# Tuning a nanobody against a NifX-family protein

The target is a predicted Fe-Mo cluster-binding protein of the NifX family, from an unclassified Butyrivibrio. The site spans a helix near its C-terminus, a neighboring strand and a second helix, mixing hydrophobic and charged side chains.

Target sequence: MKYQVALASYSGENIDLHFGRCVKFLIAEITDNANWEYVDEIDTGLACNGGCDHENIEAVAEKISHCKYALSARIGPGAARILLSKGIKALEIENEIDQAIEKLMIYDRARSDRAVVENT

Starting nanobody: EVQLVESGGGLVQPGGSLTLSCAASGFSIITLNLAWYRQAPGKKRELVAGINTEGAPVYMDSVKGRFTISRDNAKNSVYLQMNSLRAEDTAVYYCAADELRRYGVDTYWGQGTLVTVSS

Predicted starting complex, target first:
């Protein structure tokens, strides 16, 4: 099973943006948990402009809703909950993109294209 | 003191085998993802194999079928069995432990152990 990952990156080399400050996400696809490639870039606009409104975060989440994971340098717990409600698990990881994806490959537990919703 | 200590490196002929060990002290590996990385001269450090908290492994294509990663939580250790070694496997091998969470990651690195595959 393959899955997609949204990457909050300004540089194109590092996961270096706060989720709310990212206007364009790079999309990577992981196949068989051993290989990956860039497959898309998605213009989302800002989730946070002076504040992080639920509606703005939902709009960003809808645009990346096919991703299993979203990687950013930082993300607030409210935004992370909204992403999870749409099957996207948010992870804070500030690394070079290739290193971040390697850590994600080791981390990934479920062999599905959707994040597992955890009971509260 | 928190540390990861690798051992088992050395000189081996092509086709040979080595077992690398990595012992953690000062913390428990039970909740951590574990990995072996390697860095050859003039190259970027690359992932070799990883194993998650549930014991599910991942291998890079270059070592799949030849290397086996395992963890022993009771001994607070992670291992890499390396078979059918080739000259291109020559590198310094590093043990790493990660706690990848929604809101952060702590990474521990070992100092490395040298593996040389040569006639």
């Amino acid at each position: 099973m393959k899955y997609q990952v949204a990457l909050a990156s300004y540089s194109g080399e590092n996961i270096d943006l706060h989720f709310g400050r990212c206007v364009k996400f790079l999309i990577a696809e992981i196949t068989d948990n051993a290989n990956w490639e860039y497959v898309d870039e998605i213009d989302t606009g800002l989730a946070c402009n002076g504040g992080c409104d639920h509606e703005n975060i939902e709009a960003v989440a809808e645009k990346i809703s096919h991703c299993k994971y979203a990687l950013s340098a930082r993300i607030g717990p409210g935004a992370a909950r909204i992403l999870l409600s749409k099957g996207i698990k948010a992870l804070e990881i500030e690394n070079e993109i290739d290193q971040a994806i390697e850590k994600l490959m080791i981390y990934d537990r479920a062999r599905s294209d959707r994040a597992v919703v955890e009971n509260t | 003191e928190v540390q990861l200590v690798e051992s088992g490196g050395g000189l081996v002929q092509p086709g040979g085998s080595l077992t690398l060990s990595c012992a953690a002290s000062g913390f428990s590996i039970i909740t951590l993802n574990l990995a072996w990385y390697r860095q050859a001269p003039g190259k970027k450090r690359e992932l070799v194999a990883g194993i998650n908290t549930e014991g599910a492994p991942v291998y890079m294509d270059s070592v799949k079928g030849r290397f086996t990663i395992s963890r022993d939580n009771a001994k607070n250790s992670v291992y890499l069995q390396m078979n059918s070694l080739r000259a291109e496997d020559t590198a310094v091998y590093y043990c790493a432990a990660d706690e990848l969470r929604r809101y952060g990651v702590d990474t521990y690195w070992g100092q490395g152990t040298l593996v040389t595959v040569s006639s």

Nothing here was assayed: the structures and all effects on binding are a model's predictions. Residues are numbered sequentially along each chain, without an antibody scheme. Each step is compared with the reference, the best design so far, beginning with the starting nanobody.

## Step 1: V58→H, Y59→F, G104→Y

Together, V58→H and Y59→F in CDR2 and G104→Y in CDR3 are predicted to be very harmful. In the reference, V58 rests on target I106, while Y59 and G104 graze target A34 and E92, respectively. The variant cannot be placed reliably, and no single mutation can be blamed.

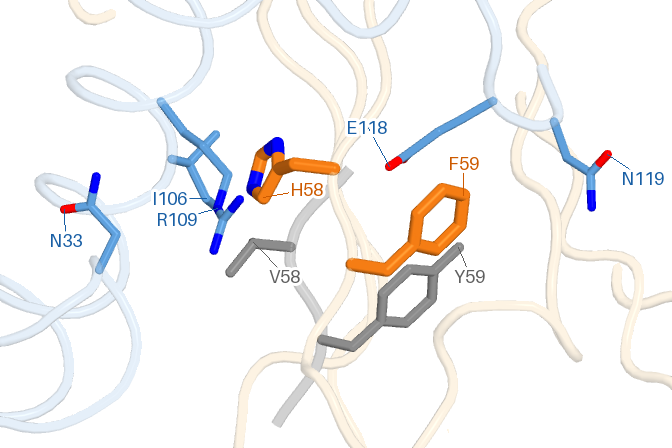
V58→H and Y59→F near target N33, I106 and R109, with old side chains gray, new ones orange and target residues blue. In every panel, a dashed line is a polar contact in that particular model; the discussion ignores those that don't recur across predictions.

## Step 2: L100→E

With L100→E in CDR3, the nanobody is predicted to bind far more weakly. Leucine lies against target I93 and Y107, whereas glutamate yields no dependable pose. Burying a charge in this hydrophobic patch is probably too costly.

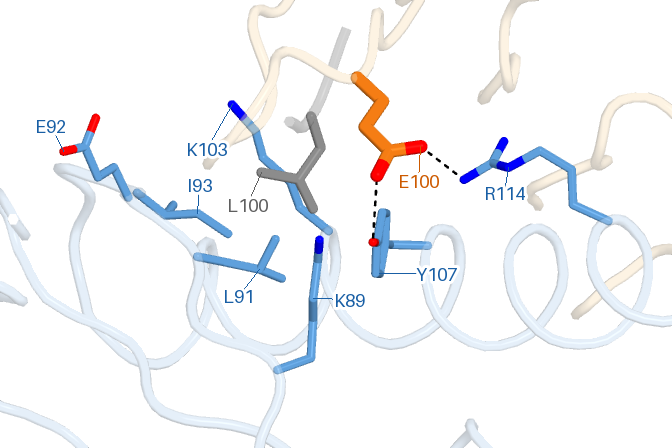
L100→E among target L91, I93, K103 and Y107.

## Step 3: D98→F

D98→F in CDR3 comes out ahead in the prediction. Aspartate forms a salt bridge with target K103; phenylalanine gives that up but lies against both K103 and I106. Nonpolar contact seems to be worth more here than the charge pair. Elsewhere, binder V58 gains target R109, and binder K44 loses its salt bridge to target D98. This variant becomes the reference.

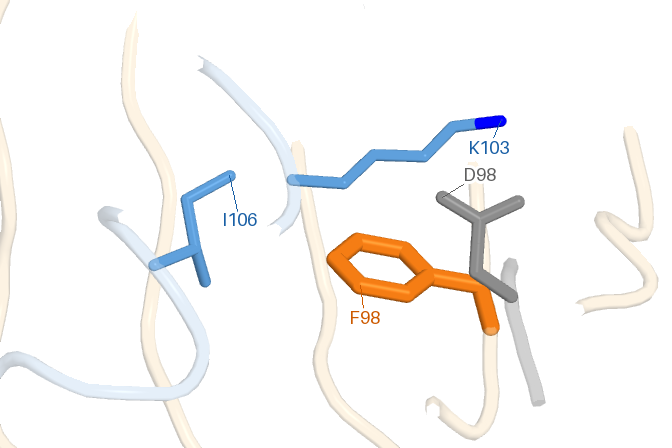
D98→F beside target K103 and I106.

## Step 4: R102→D

R102→D in CDR3 is expected to hurt. Arginine touches target A80, and its backbone hydrogen-bonds to that of target E92. Aspartate trades both for a salt bridge with target K89, apparently a poor exchange, even with binder L100 now reaching target K103.

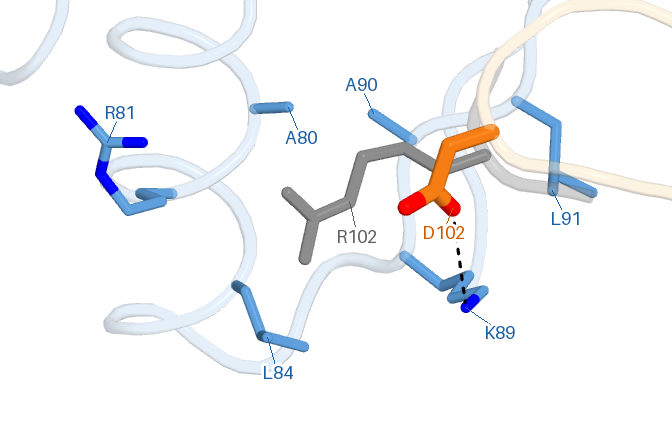
R102→D near target A80, K89 and L91.

## Step 5: L100→V

L100→V is predicted to be harmless, with no gain, so the reference stays. Valine keeps target L91 and Y107 but lets go of I93 and L104, while binder V105 picks up target K103. A smaller hydrophobic side chain seems sufficient.

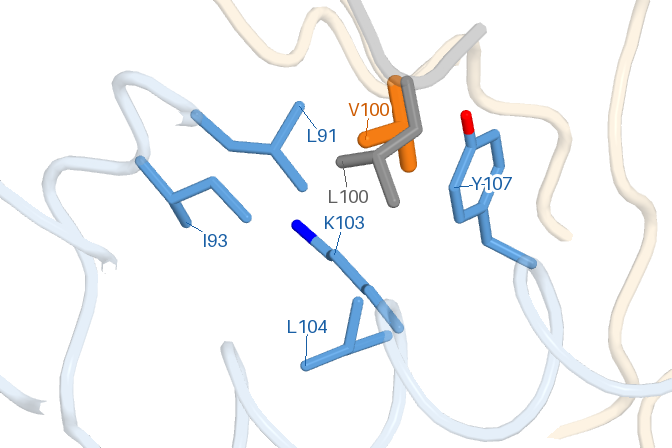
L100→V with target L91, I93, L104 and Y107.

## Step 6: Y103→V

Y103→V in CDR3 leaves the prediction about level and is not kept. The tyrosine only brushes target P77 and E92 in this reference, so there may be little to lose. Valine still grazes E92, which gains a backbone hydrogen bond with binder R101.

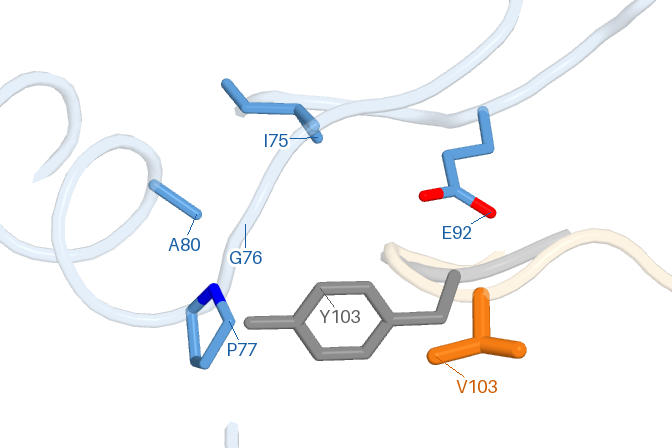
Y103→V near target P77, A80 and E92.

## Step 7: F98→Y, R101→W, T107→Y

With F98→Y, R101→W and T107→Y in CDR3, the modelled interface deteriorates sharply. In the reference, F98 covers target K103 and I106, T107 hydrogen-bonds to that lysine, and R101 skims target L91 and E92. Crowding around the lysine is possible, but there is no trustworthy pose to confirm it.

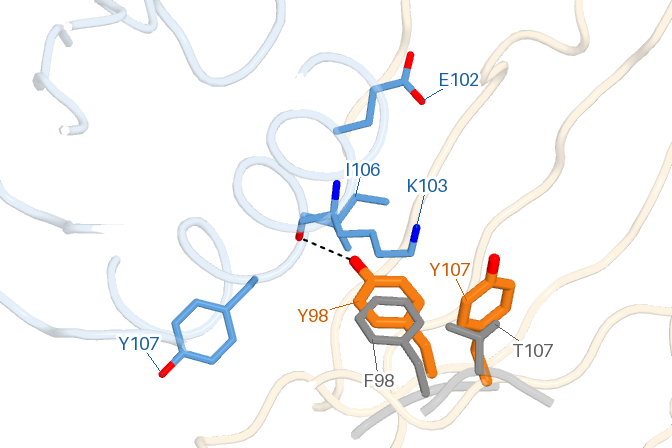
F98→Y and T107→Y around target E102, K103 and I106.

## Step 8: N52→I

N52→I in CDR2 falls far behind in the prediction. Asparagine sits against target I106, and isoleucine leaves the binding geometry uncertain. A hydrophobic neighbor might seem to invite this swap, so the contacts do not explain the result.

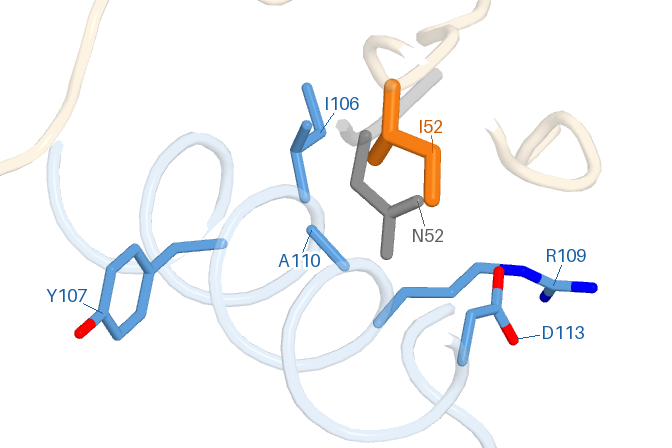
N52→I near target I106, R109 and A110.

## Step 9: L34→D, R102→K, T107→I

L34→D in CDR1, combined with R102→K and T107→I, is expected to hurt badly. No reliable complex emerges. Isoleucine lacks the hydroxyl that T107 offers target K103, and lysine may not preserve R102's contacts with target A80 and E92. L34 hardly reaches target I106, but this position usually faces the nanobody core, where a charge could disturb the fold.

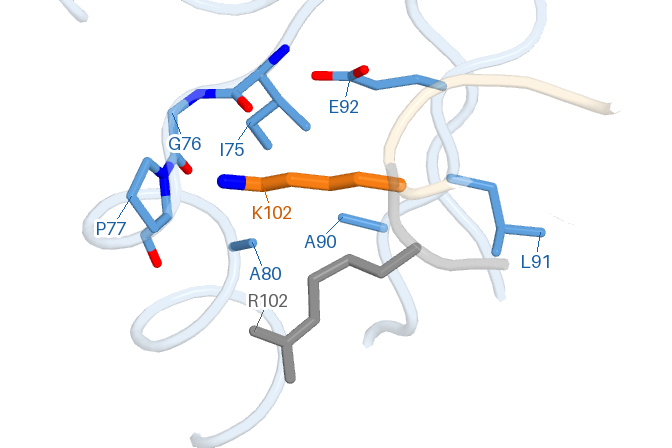
R102→K near target A80 and E92, with the variant laid onto the earlier design's pose.

## Step 10: G50→A

G50→A in CDR2 is predicted to be strongly harmful. The added methyl presses on target I106, which glycine scarcely meets. Binder Y37 gains a hydrogen bond to target E102, while binder T107 loses its bond to target K103. Even this small addition may shift how the nanobody sits on the helix.

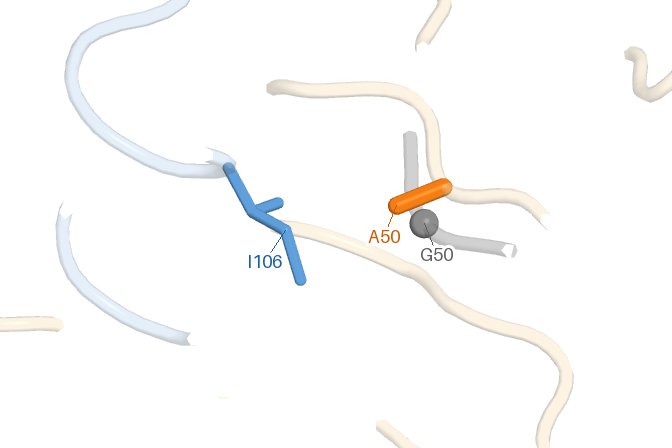
G50→A beside target I106.

## Step 11: R101→F, G104→N, T107→A

The variant with R101→F, G104→N and T107→A is predicted to bind more weakly. Neither F101 nor A107 keeps a steady hold on the target, and N104 only skims target E92 and E94. Losing the threonine's hydrogen bond to target K103 is a plausible cause, though it is not isolated.

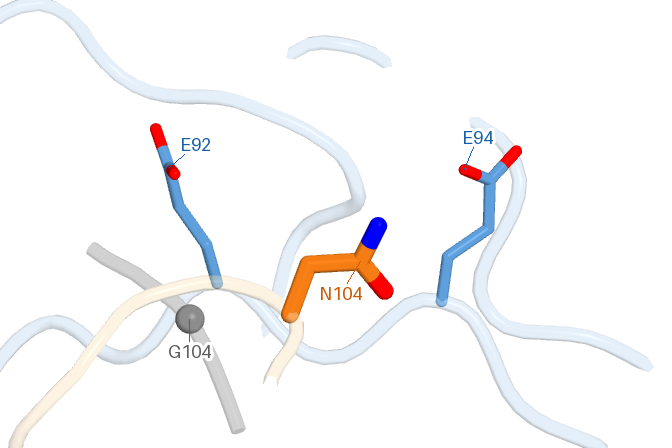
G104→N near target E92 and E94.

## Step 12: N33→I, N52→Y, L100→Y

N33→I in CDR1, together with N52→Y and L100→Y, comes out far behind in the prediction. In the reference, binder N33 grazes target I106 and Y107, N52 leans on I106, and L100 fills the patch beside Y107. The tyrosines may be too bulky, but without a credible pose that remains a guess.

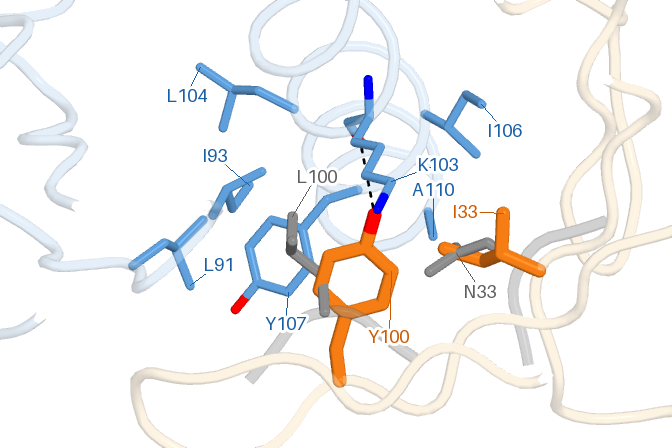
L100→Y and N33→I among target L91, I93, I106 and Y107.

## Step 13: Y103→D

Y103→D makes essentially no difference to predicted binding and is not carried forward. Like valine, aspartate just brushes target E92, again suggesting that the ring contributes little in this reference.

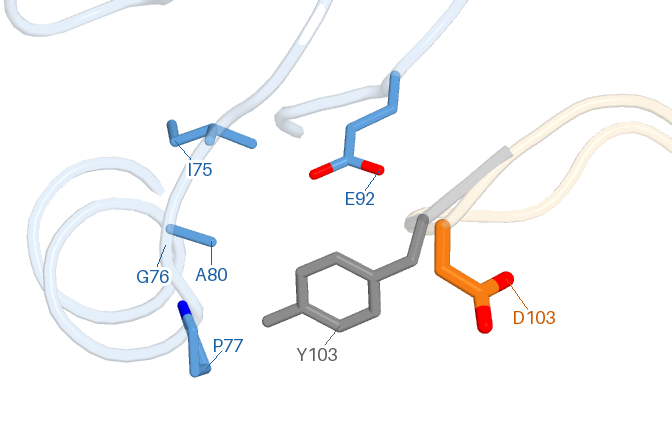
Y103→D near target P77, A80 and E92.

## Step 14: N52→R, L100→W, Y103→D

The modelled interface deteriorates with N52→R, L100→W and Y103→D. Arginine keeps target I106 and hydrogen-bonds to the backbone of target D108. Tryptophan extends leucine's contacts to target L71 and K103 and bonds to the backbone of E92, which D103 only grazes.

However, binder R102 loses target A80 and E92, and binder P57 loses its backbone hydrogen bond to target R109. The larger side chains may gain their contacts at their neighbors' expense.

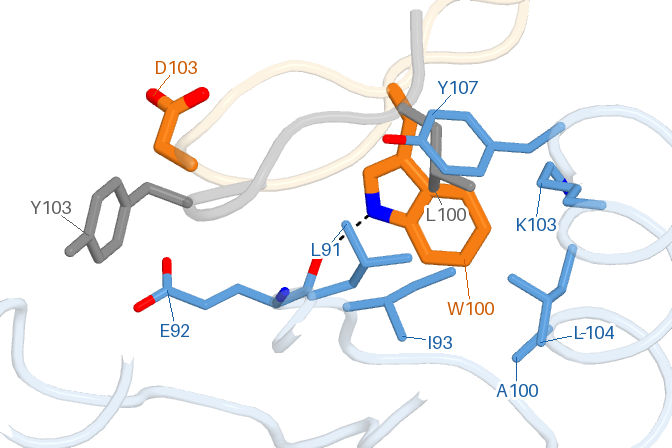
L100→W and Y103→D with target L91, E92, I93 and Y107.

## Step 15: Y103→R

Y103→R is expected to hurt severely. The nanobody adopts a different pose, with arginine against target W36 instead of near P77 and E92. Since valine and aspartate are tolerated, arginine's length or positive charge is a likelier cause than loss of the ring.

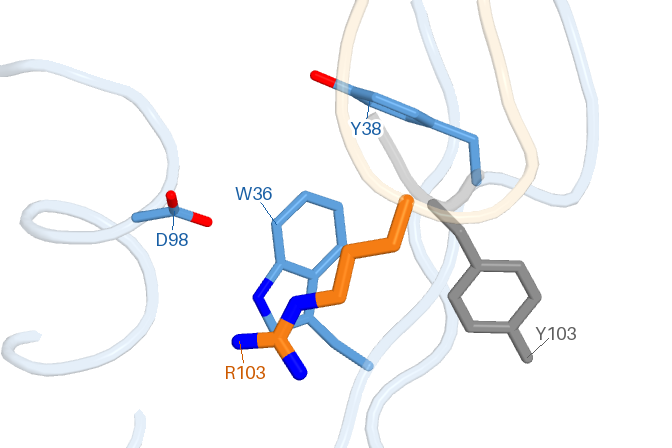
Y103→R near target W36, Y38 and D98, with the old binder laid onto the new pose.

## Step 16: V58→L, L100→V, R102→D

With V58→L, L100→V and R102→D, the nanobody is predicted to bind more tightly. Where V58 meets target R109, leucine also reaches A34, M105 and I106. V100 retains target Y107, and D102 makes a backbone hydrogen bond to target K89. Binder Y103 now settles onto target I75 and A80, and binder K44 regains target D98.

Alone, L100→V is neutral and R102→D harmful in the prediction, which suggests either leucine's longer reach or a cooperative effect. All three mutations enter the reference.

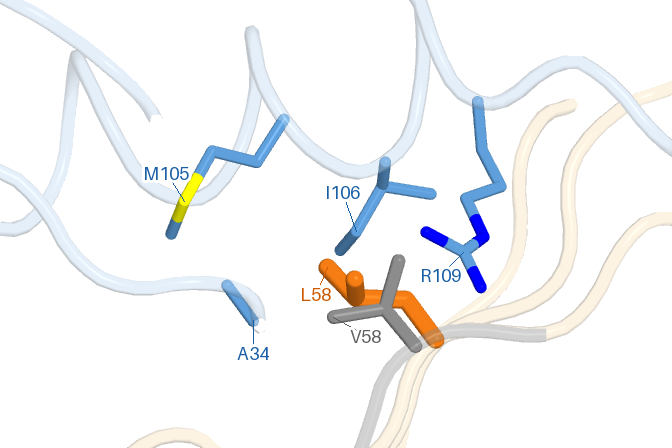
V58→L among target A34, M105, I106 and R109.

## Step 17: G104→I

G104→I is predicted to be helpful and joins the reference. Glycine has no lasting target contact, and isoleucine merely grazes target E92, so contacts explain little. A branched residue may restrict the loop to a useful shape.

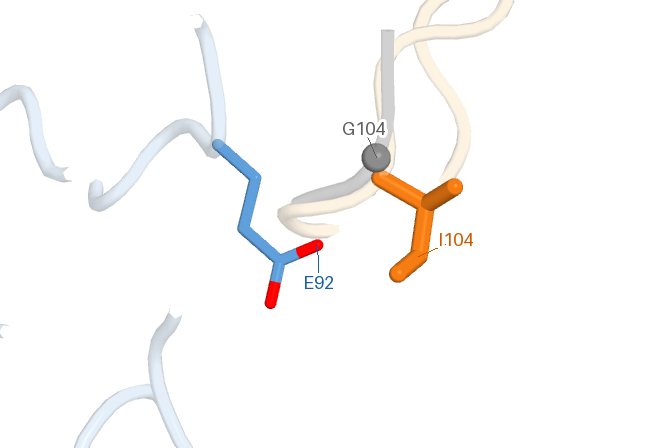
G104→I beside target E92.

## Step 18: N52→D, A56→R, Y103→F

N52→D and A56→R in CDR2, with Y103→F, come out behind in the prediction. Position 52 exchanges target I106 and a hydrogen bond to the R109 backbone for similar contacts with A110. Position 56 leaves target R109 for a salt bridge with D113. Phenylalanine keeps the tyrosine's contacts, so suspicion falls on the CDR2 pair.

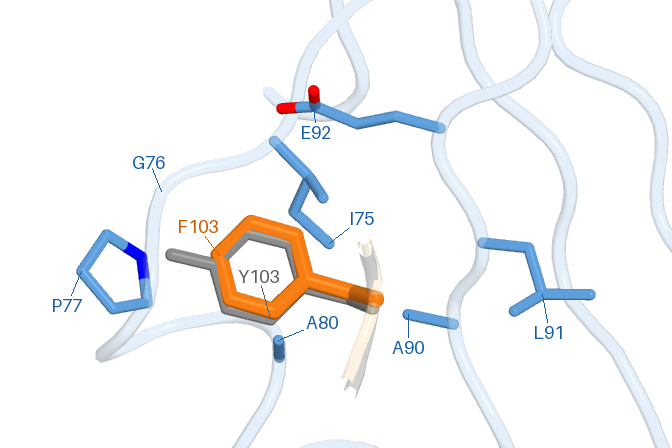
Y103→F among target I75, P77, A80, A90 and E92.

## Step 19: L58→I

L58→I is predicted to be harmless but no better, so leucine stays. Isoleucine holds target A34, M105 and I106 while dropping R109, suggesting that the hydrophobic contacts matter most here.

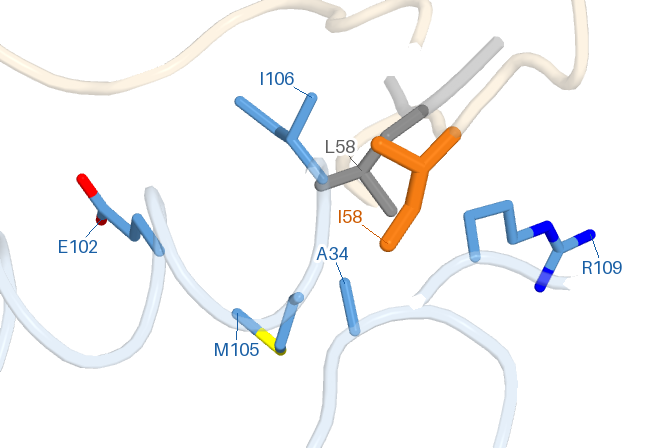
L58→I with target A34, M105, I106 and R109.

## The final design

The best design is the reference from step 17, carrying V58→L, D98→F, L100→V, R102→D and G104→I. It comes out far ahead of the start in the prediction, with a confidently modelled interface.

Final sequence: EVQLVESGGGLVQPGGSLTLSCAASGFSIITLNLAWYRQAPGKKRELVAGINTEGAPLYMDSVKGRFTISRDNAKNSVYLQMNSLRAEDTAVYYCAAFEVRDYIVDTYWGQGTLVTVSS

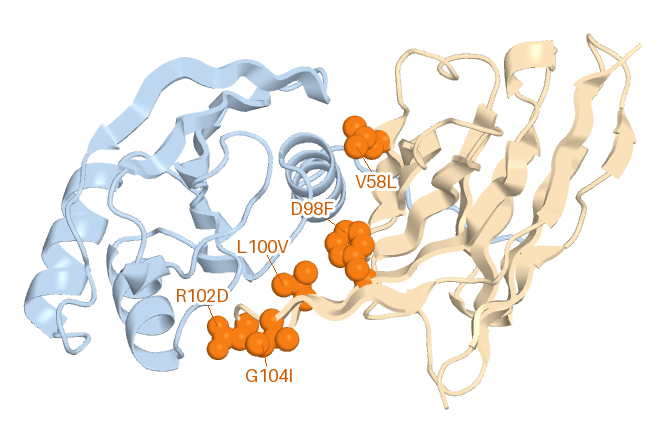
The whole final complex, with the target pale blue, the binder pale orange and side chains that differ from the start as orange spheres.

## What this target wants

The predictions favor hydrophobic cover for the target helix around I106: leucine or isoleucine at binder position 58, phenylalanine at 98, and leucine or valine at 100 against target Y107. Framework L47 adds to that cover.

They also favor keeping binder G50 tiny and preserving the polar links from N52 and P57 to target R109, and probably from T107 to target K103. Along the target strand, the preferred CDR3 has D102 bonded to target K89, an aromatic ring at 103 against target I75, P77 and A80, and isoleucine at 104. Context matters here: D102 is unfavorable alone, and the ring is dispensable in the earlier reference.

The predictions argue against glutamate at 100, arginine at 103, isoleucine at 52 and even a methyl at 50. Combinations of bulky replacements also fare poorly, even when they add contacts.